# Side-chain chemistry at an antibody interface with a Yarrowia LYR protein

A helical surface that mixes arginine and lysine with aromatic and aliphatic side chains poses a double problem: a binder must accommodate positive charges that are costly to remove from water while fitting the nonpolar groups between them. The site studied here, on the Complex 1 LYR protein domain-containing protein from Yarrowia, was of this kind.

Target sequence: MFFARHASTLKSNKSLEHFVQAAAARQLWRDICKAAYTTPPTTRNELITYARTEFDRRKNESDILKIRYYISTGTKEFQTIAKNMGISL

Starting antibody Fv: VH: EVQLVESGGGLVQPGGSLRLSCAASGYTLSNSLINWVRQAPGKGLEWVGWIDTDDGKPTYAADFKRRFTFSLDTSKSTAYLQMNSLRAEDTAVYYCAKLLVILKSDADKNQVWGQGTLVTVSS VL: DIQMTQSPSSLSASVGDRVTITCSASQDVSIYLNWYQQKPGKAPKVLIYFGEDLGSGVPSRFSGSGSGTDFTLTISSLQPEDFATYYCQQLLSTPLTFGQGTKVEIK

Computed backbone of the complex, before any changes:
Amino acid sequence: MFFARHASTLKSNKSLEHFVQAAAARQLWRDICKAAYTTPPTTRNELITYARTEFDRRKNESDILKIRYYISTGTKEFQTIAKNMGISL
Amino acid sequence: EVQLVESGGGLVQPGGSLRLSCAASGYTLSNSLINWVRQAPGKGLEWVGWIDTDDGKPTYAADFKRRFTFSLDTSKSTAYLQMNSLRAEDTAVYYCAKLLVILKSDADKNQVWGQGTLVTVSS
Amino acid sequence: DIQMTQSPSSLSASVGDRVTITCSASQDVSIYLNWYQQKPGKAPKVLIYFGEDLGSGVPSRFSGSGSGTDFTLTISSLQPEDFATYYCQQLLSTPLTFGQGTKVEIK
Repeated sequence: MFFARHASTLKSNKSLEHFVQAAAARQLWRDICKAAYTTPPTTRNELITYARTEFDRRKNESDILKIRYYISTGTKEFQTIAKNMGISL
Repeated sequence: EVQLVESGGGLVQPGGSLRLSCAASGYTLSNSLINWVRQAPGKGLEWVGWIDTDDGKPTYAADFKRRFTFSLDTSKSTAYLQMNSLRAEDTAVYYCAKLLVILKSDADKNQVWGQGTLVTVSS
Repeated sequence: DIQMTQSPSSLSASVGDRVTITCSASQDVSIYLNWYQQKPGKAPKVLIYFGEDLGSGVPSRFSGSGSGTDFTLTISSLQPEDFATYYCQQLLSTPLTFGQGTKVEIK
């Protein structure tokens, strides 16, 4: 069985791995939002504001090694914050 | 099975009062927000507010804050909506709903809606 | 208050059609948006939560997308049981406002 390959006519300057990492960043953002929703509104707003600020600082990054690093470290930071706040992941 | 059942709707004159009930079965009212949502005939859904079942603290949409009061009787697993100074535009089906519960195993467990109760405000 | 605007307000479609409904928020609501289906005389039923997560038991022909201010509900192949009114609702902050609804009718 094969999966349809899509990408023979890319118009972007970005690689397939850039696409994969963008999907990972989106999923990390969603995971943070879902965890924040289980907290009181004040804490929720603080978590969302912090996360949005961190994502916005890095949204224009095109270096794949930096992007991978930011997602990896952001995931670990989120896990630490959630644990310190008693949020079950 | 968790269920919510509204009751207390009926015909009332403008300026009158009515109390709606939202009876829960299949669980004790706890760790949840009981929402009230209304729908005028042929119109869309309108959030009225919620009550926190843990501390009884209500939150109202601005248009209802002065005339509507939420309360709980936890011994009867029942939430109440007291409506005062009723107007013709308050004519609607009123639902109670548990909207904000997220369970890790099943998204359908996130929401429970009652069947609704009709309030008609007419001379 | 966050205002939710749906488009279109109504549409006519045939069985098998692809249907797209949009919802715009007056402020960024992150992922905190649900989609509901409501049939006459019934309570609403959640179809999509958090912008794109399919509700349990909801057919896979329903999908949601979007984040921030612009959200889309798609029915890939309309079925007879899908003729209903659809609502979006933001859940970021109170009041938890709904869109005005989109009525999907038989052509």

Binder residues are labelled HC (heavy chain) or LC (light chain) and numbered sequentially along each chain; unlabelled residues belong to the target. Each mutant was built on the running best, initially the starting design, and compared with it. All structures and outcomes were computed, and none was confirmed by experiment.

## 1. HC L100M and LC Y32W

In this model, HC L100M with LC Y32W appeared to leave the binder worse at binding the target. HC L100 had rested against Y37, while LC Y32 had hydrogen-bonded to the C33 backbone and packed against C33, Y37 and I48. The mutant could not be placed reliably, so crowding by the larger indole and looser packing by the flexible methionine remained conjectures.

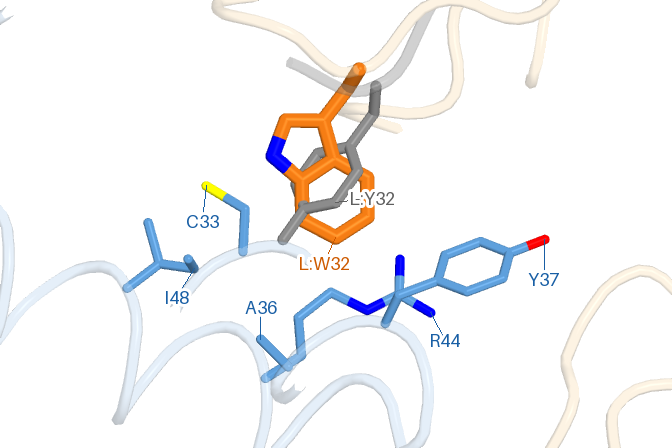
LC Y32W is shown near target C33, Y37 and I48, with the old side chain gray, the new one orange and target residues blue. The close-ups each come from a single predicted structure, whose polar contacts are dashed; some don't hold up in repeat predictions, and the text doesn't count them.

## 2. LC D28Q and D53N

Predicted affinity for the LC D28Q and D53N mutant went down sharply. LC D28 had formed a salt bridge with R52, and LC D53 with R30 and K34. Amides can still form hydrogen bonds but carry no charge, so attraction to this basic surface probably weakened. No dependable structure emerged to show which loss mattered.

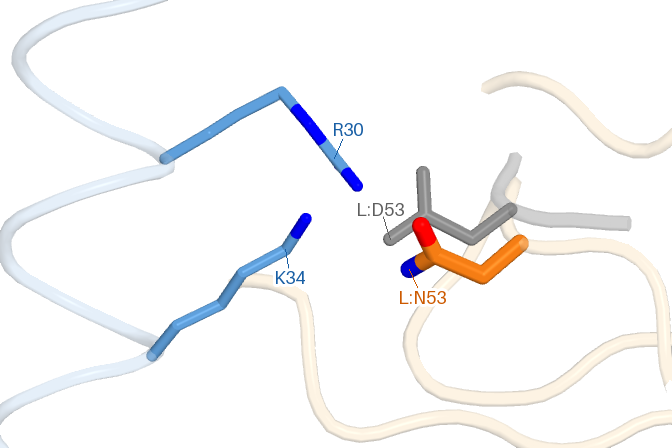
LC D53N is overlaid on the earlier pose beside target R30 and K34.

## 3. LC I31A, F50Y and L91T

LC I31A, F50Y and L91T left the antibody a much weaker predicted binder. LC I31 had lain against R30 and C33, LC F50 against K34 and Y37, and LC L91 against Y37. Each change removed nonpolar surface or added a hydroxyl, plausibly eroding this packing, although the new arrangement was uncertain.

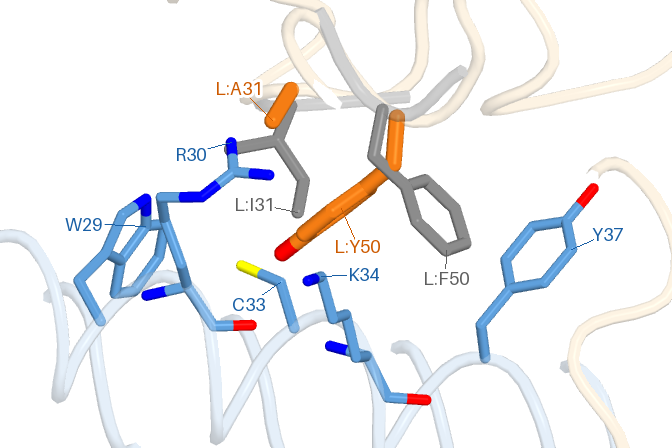
LC F50Y and I31A are overlaid on the earlier pose near target R30, C33, K34 and Y37.

## 4. HC L100Y and LC F50A

As modelled, HC L100Y with LC F50A appeared to make the binder far worse at binding. Both original side chains had contacted Y37. Alanine removed a ring from one position while tyrosine added bulk at the other, perhaps leaving both a gap and a clash. The prediction gave no trustworthy geometry to check this.

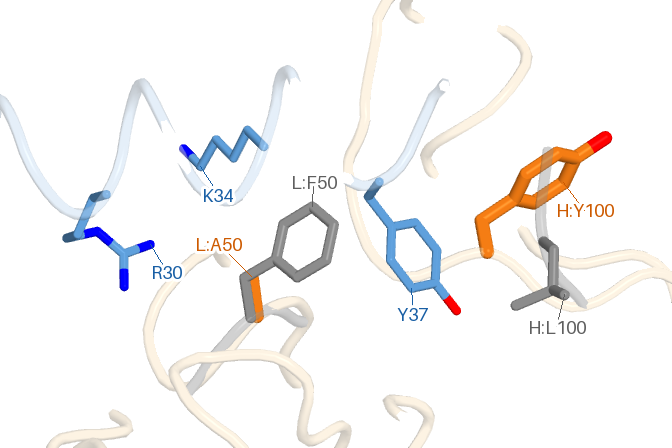
LC F50A and HC L100Y are overlaid on the earlier pose near target K34 and Y37.

## 5. LC D28F, S30R and Y32P

Computed affinity for the LC D28F, S30R and Y32P mutant fell steeply. The changes removed the acid paired with R52 and the ring lying against C33, Y37 and I48. They also put a long cation where LC S30 had only grazed W29, C33 and R52. Any of these could have contributed, and no clear binding mode was found.

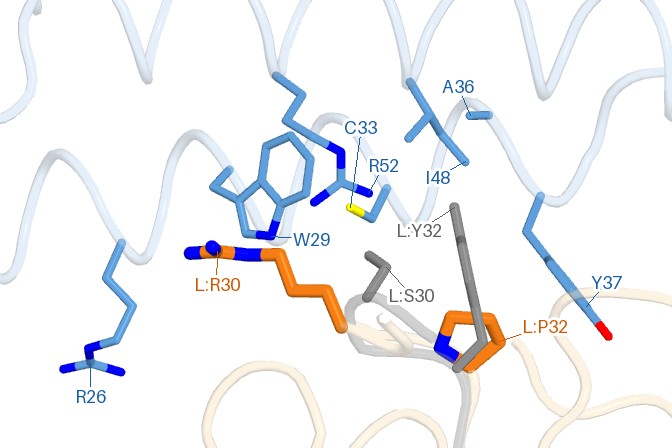
LC Y32P and S30R are overlaid on the earlier pose near target W29, C33, Y37 and R52.

## 6. LC I31L and E52D

LC I31L and E52D made the antibody a much weaker binder in the prediction. LC E52 had formed salt bridges with R26 and R30 and, like LC I31, packed against R30. Both changes preserved chemical class, so shorter reach or altered branching may have mattered, but the new contacts could not be established.

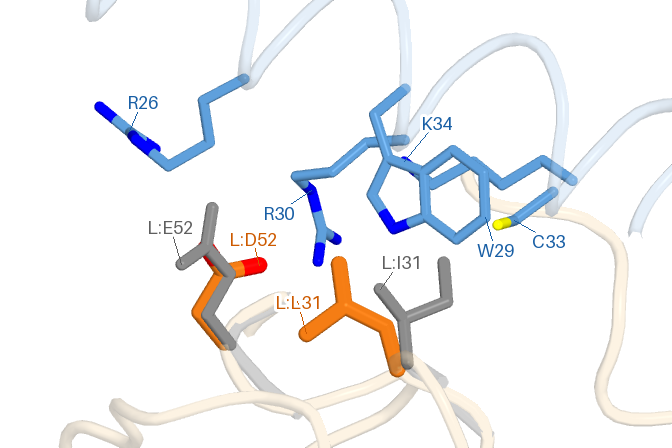
LC I31L and E52D are overlaid on the earlier pose near target R26, R30 and C33.

## 7. LC F50E, L91V and L92F

In the model, LC F50E, L91V and L92F seemed to leave the binder far less able to bind. LC F50 and LC L91 had both packed against Y37, whereas LC L92 had merely brushed R44. No reliable placement was obtained. Any attraction between the new glutamate and K34 apparently did not offset the combined changes in shape.

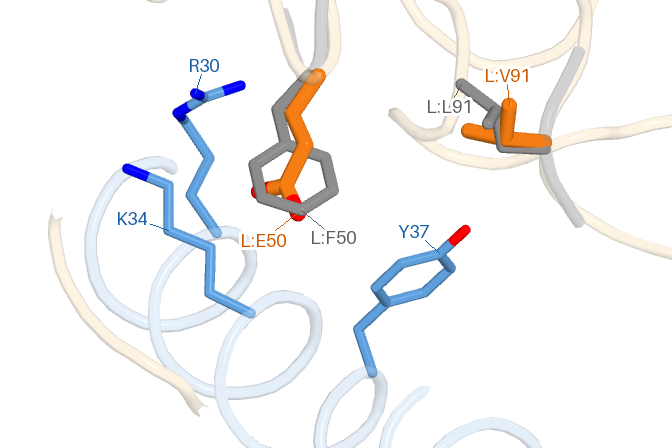
LC F50E and L91V are overlaid on the earlier pose near target R30, K34 and Y37.

## 8. LC D53V and L91P

Predicted affinity dropped greatly with LC D53V and L91P. Valine could not replace the salt bridges to R30 and K34. Proline, which restricts the main chain and lacks an amide hydrogen, may have disturbed the backbone hydrogen bond from LC L91 to Y37. The modelled complex was too uncertain to confirm either explanation.

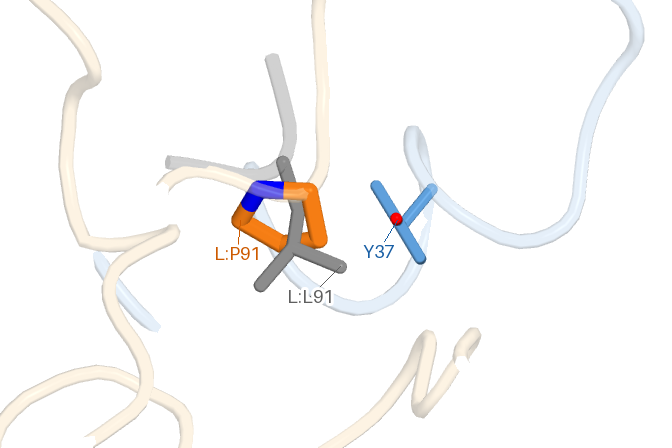
LC L91P is overlaid on the earlier pose beside target Y37.

## 9. HC L100S and LC E52H

HC L100S with LC E52H yielded a far weaker predicted binder. Serine offered little of the nonpolar surface that leucine had presented to Y37, and a mostly neutral histidine was an unlikely substitute for the glutamate bridging R26 and R30. These inferences rested on the old contacts, since the mutant had no convincing orientation.

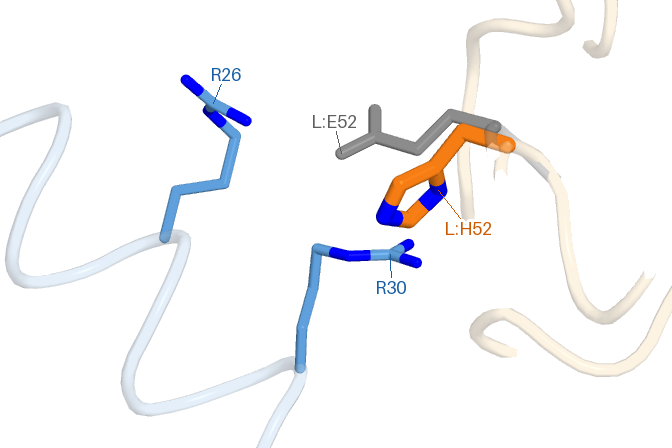
LC E52H is overlaid on the earlier pose beside target R26 and R30.

## 10. LC S30D, I31E and D53F

In this model, LC S30D, I31E and D53F appeared to impair binding severely. The mutant gained net negative charge but lost the acid serving R30 and K34 and the isoleucine packed against R30 and C33. Although its geometry was unresolved, the result suggested that the position of a charge mattered more than the total.

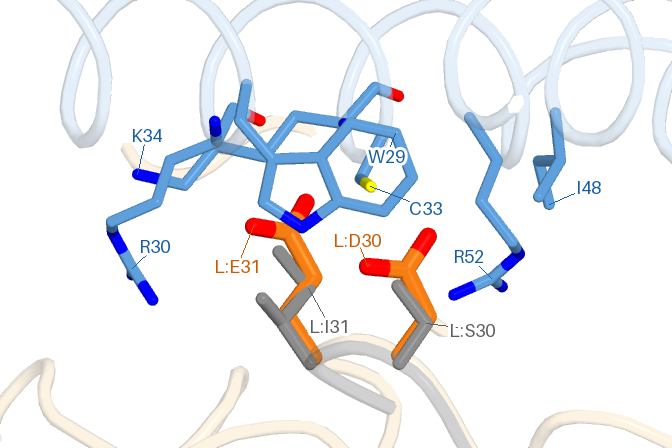
LC I31E and S30D are overlaid on the earlier pose near target W29, R30, C33 and R52.

## 11. HC I102Y, LC F50H and LC D53E

Expected affinity for the HC I102Y, LC F50H and LC D53E mutant went down sharply. HC I102 had made no consistent contact. Histidine offered K34 and Y37 a smaller, more polar ring, and glutamate lengthened the acid paired with R30 and K34, possibly spoiling the fit. No credible complex was predicted, and the starting design remained the running best.

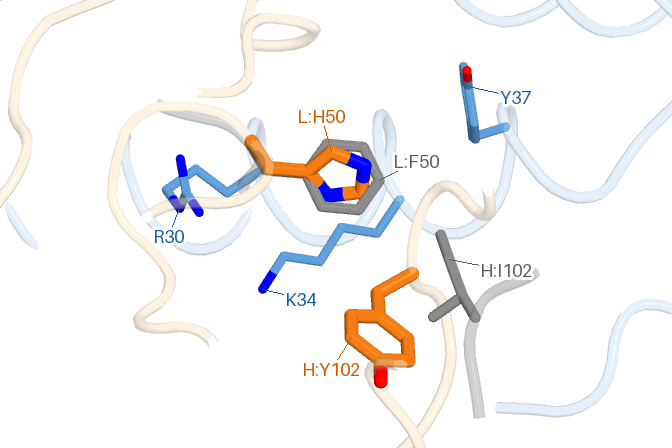
HC I102Y and LC F50H are overlaid on the earlier pose near target K34 and Y37.

## 12. HC D52N, LC S30A and LC L92Y

HC D52N, LC S30A and LC L92Y left the antibody a stronger predicted binder. LC Y92 hydrogen-bonded to N45, whereas leucine had only brushed R44. LC A30 kept the faint contacts with W29, C33 and R52, and HC position 52 had no stable contact before or after. The new bond may have helped, but no change was tested alone. All three passed into the running best.

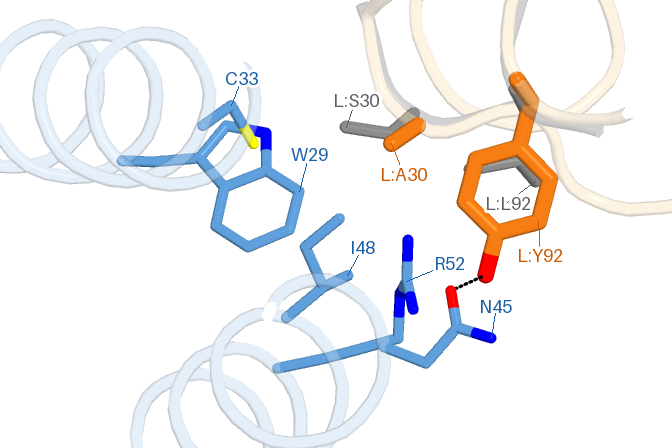
LC S30A and L92Y are shown with target W29, C33, N45 and R52.

## 13. LC L91I and Y92L

As modelled, LC L91I with the reversion LC Y92L appeared to leave the binder better at binding. LC I91 kept the backbone hydrogen bond to Y37 and restored packing on that ring, which leucine had lost in the running best. LC L92 gave up the N45 bond but made a backbone hydrogen bond to R44. The loop may have settled more favorably, and the N45 bond was evidently dispensable here. Both changes were carried forward.

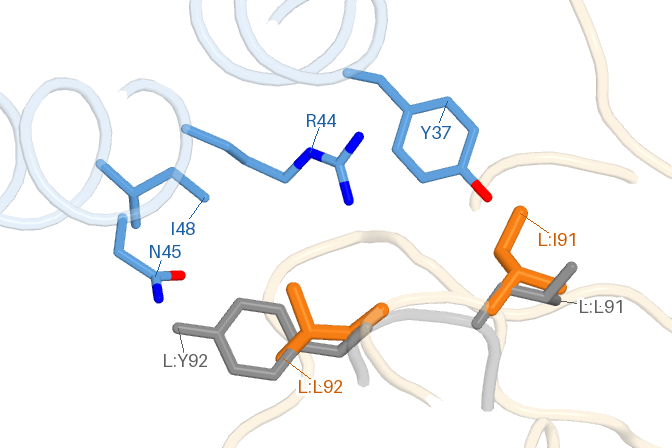
LC Y92L and L91I are shown with target Y37, R44 and N45.

## 14. LC Y32L, E52D and I91N

Predicted affinity for the LC Y32L, E52D and I91N mutant fell steeply. LC L32 packed against Y37, R44 and I48 but lost both the hydrogen bond and the packing with C33. LC D52 retained the salt bridges but no longer packed against R30. LC N91 still touched Y37, while its backbone hydrogen bond moved to R44. A new contact between HC W50 and P41 suggested a shifted interface that did not repay these losses, and the changes were discarded.

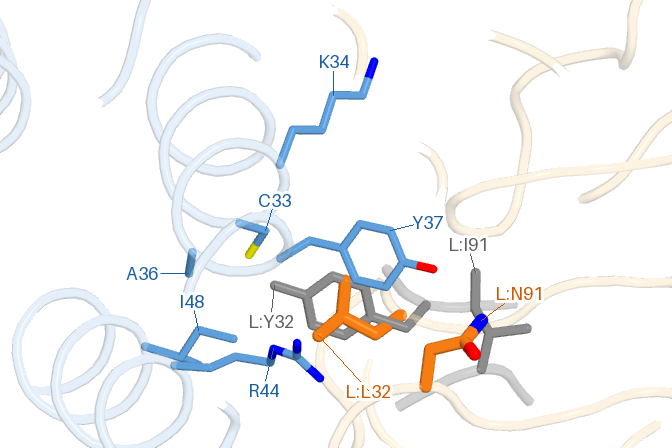
LC Y32L and I91N are shown with target C33, Y37, R44 and I48.

## 15. HC D106G, HC Q111E and LC D28Y

HC D106G, HC Q111E and LC D28Y produced a stronger binder in the prediction. LC Y28 packed against R52 in place of the former salt bridge. An aromatic ring can lie along arginine without the cost of desolvating a carboxylate, which may have suited this spot. Neither HC position contacted the target steadily before or after, but indirect effects on their loop could not be excluded. This mutant became the running best.

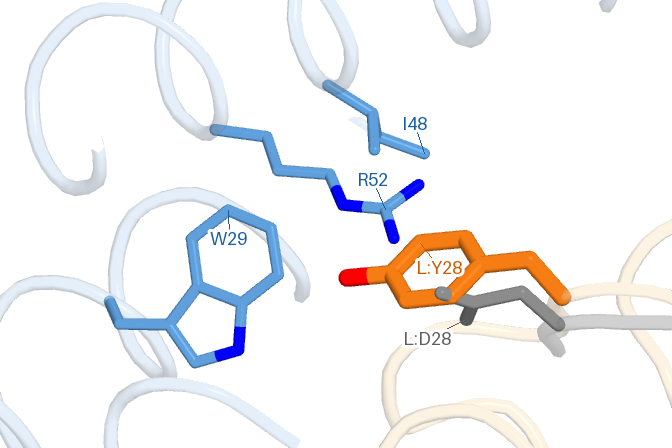
LC D28Y is shown with target W29, I48 and R52.

## 16. HC I102V, L103W and K104R

In this model, HC I102V, L103W and K104R appeared to leave the binder no better or worse at binding. HC W103 turned a glancing contact with T38 into packing, while HC V102 lost its light touch on that residue. HC R104 only grazed T38, forfeiting the main-chain hydrogen bond between HC K104 and S88. Gains and losses may have cancelled, and the running best was retained.

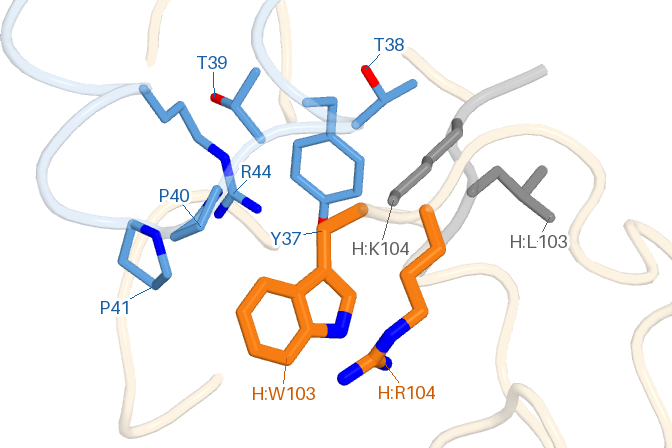
HC L103W and K104R are shown near target Y37, T38 and P41, with the old binder overlaid on the new pose.

## 17. HC I102V and LC A30K

Computed affinity for the HC I102V and LC A30K mutant went down greatly. HC I102 had skimmed T38, and LC A30 had lightly touched W29, C33 and I48. A long, charged lysine might fit poorly among these nonpolar groups, and the valine had been tolerated in mutant 16. Neither change was isolated, however, and the new pose was unreliable. The running best stood.

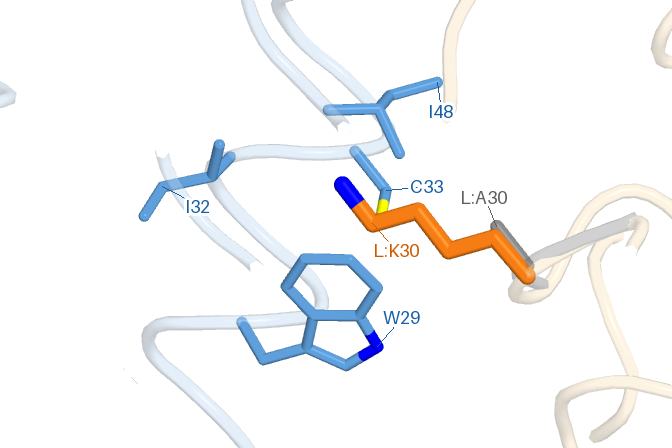
LC A30K is overlaid on the earlier pose near target W29, C33 and I48.

## The final design and the preferences of the site

Mutant 15 was the best design overall. It carried HC D52N, D106G and Q111E together with LC D28Y, S30A and L91I. Its predicted binding was far better than that of the starting design, and its interface was modelled with moderate confidence.

Final sequence: VH: EVQLVESGGGLVQPGGSLRLSCAASGYTLSNSLINWVRQAPGKGLEWVGWINTDDGKPTYAADFKRRFTFSLDTSKSTAYLQMNSLRAEDTAVYYCAKLLVILKSGADKNEVWGQGTLVTVSS VL: DIQMTQSPSSLSASVGDRVTITCSASQYVAIYLNWYQQKPGKAPKVLIYFGEDLGSGVPSRFSGSGSGTDFTLTISSLQPEDFATYYCQQILSTPLTFGQGTKVEIK

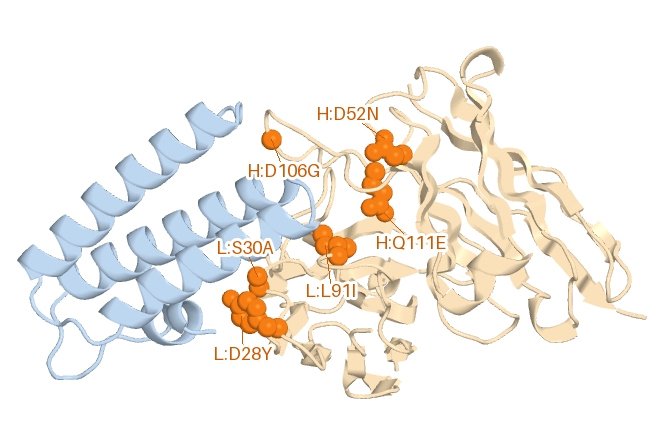
The final complex is shown with the target pale blue, the binder pale orange and side chains that differ from the start as orange spheres.

The predictions favored an interface carried mainly by the light chain. Target Y37 was surrounded by aromatic LC Y32 and LC F50 and aliphatic LC I91 and HC L100, with LC Y32 also hydrogen-bonding to the C33 backbone. Branched LC I31 covered R30 and C33. The basic cluster was met by acids, with LC E52 pairing with R26 and R30, and LC D53 with R30 and K34. R52, by contrast, accepted an aromatic partner in LC Y28. A small residue at LC position 30 and backbone hydrogen bonds from LC F50, LC I91, LC L92 and HC K104 completed the arrangement.

The predictions disfavored mutants that neutralized or resized the acids at LC positions 52 and 53, replaced the rings at LC positions 32 and 50, put charge at LC positions 30 or 31, or introduced proline or small polar residues around Y37. Because every mutant combined several changes, these preferences applied most securely to the combinations tested.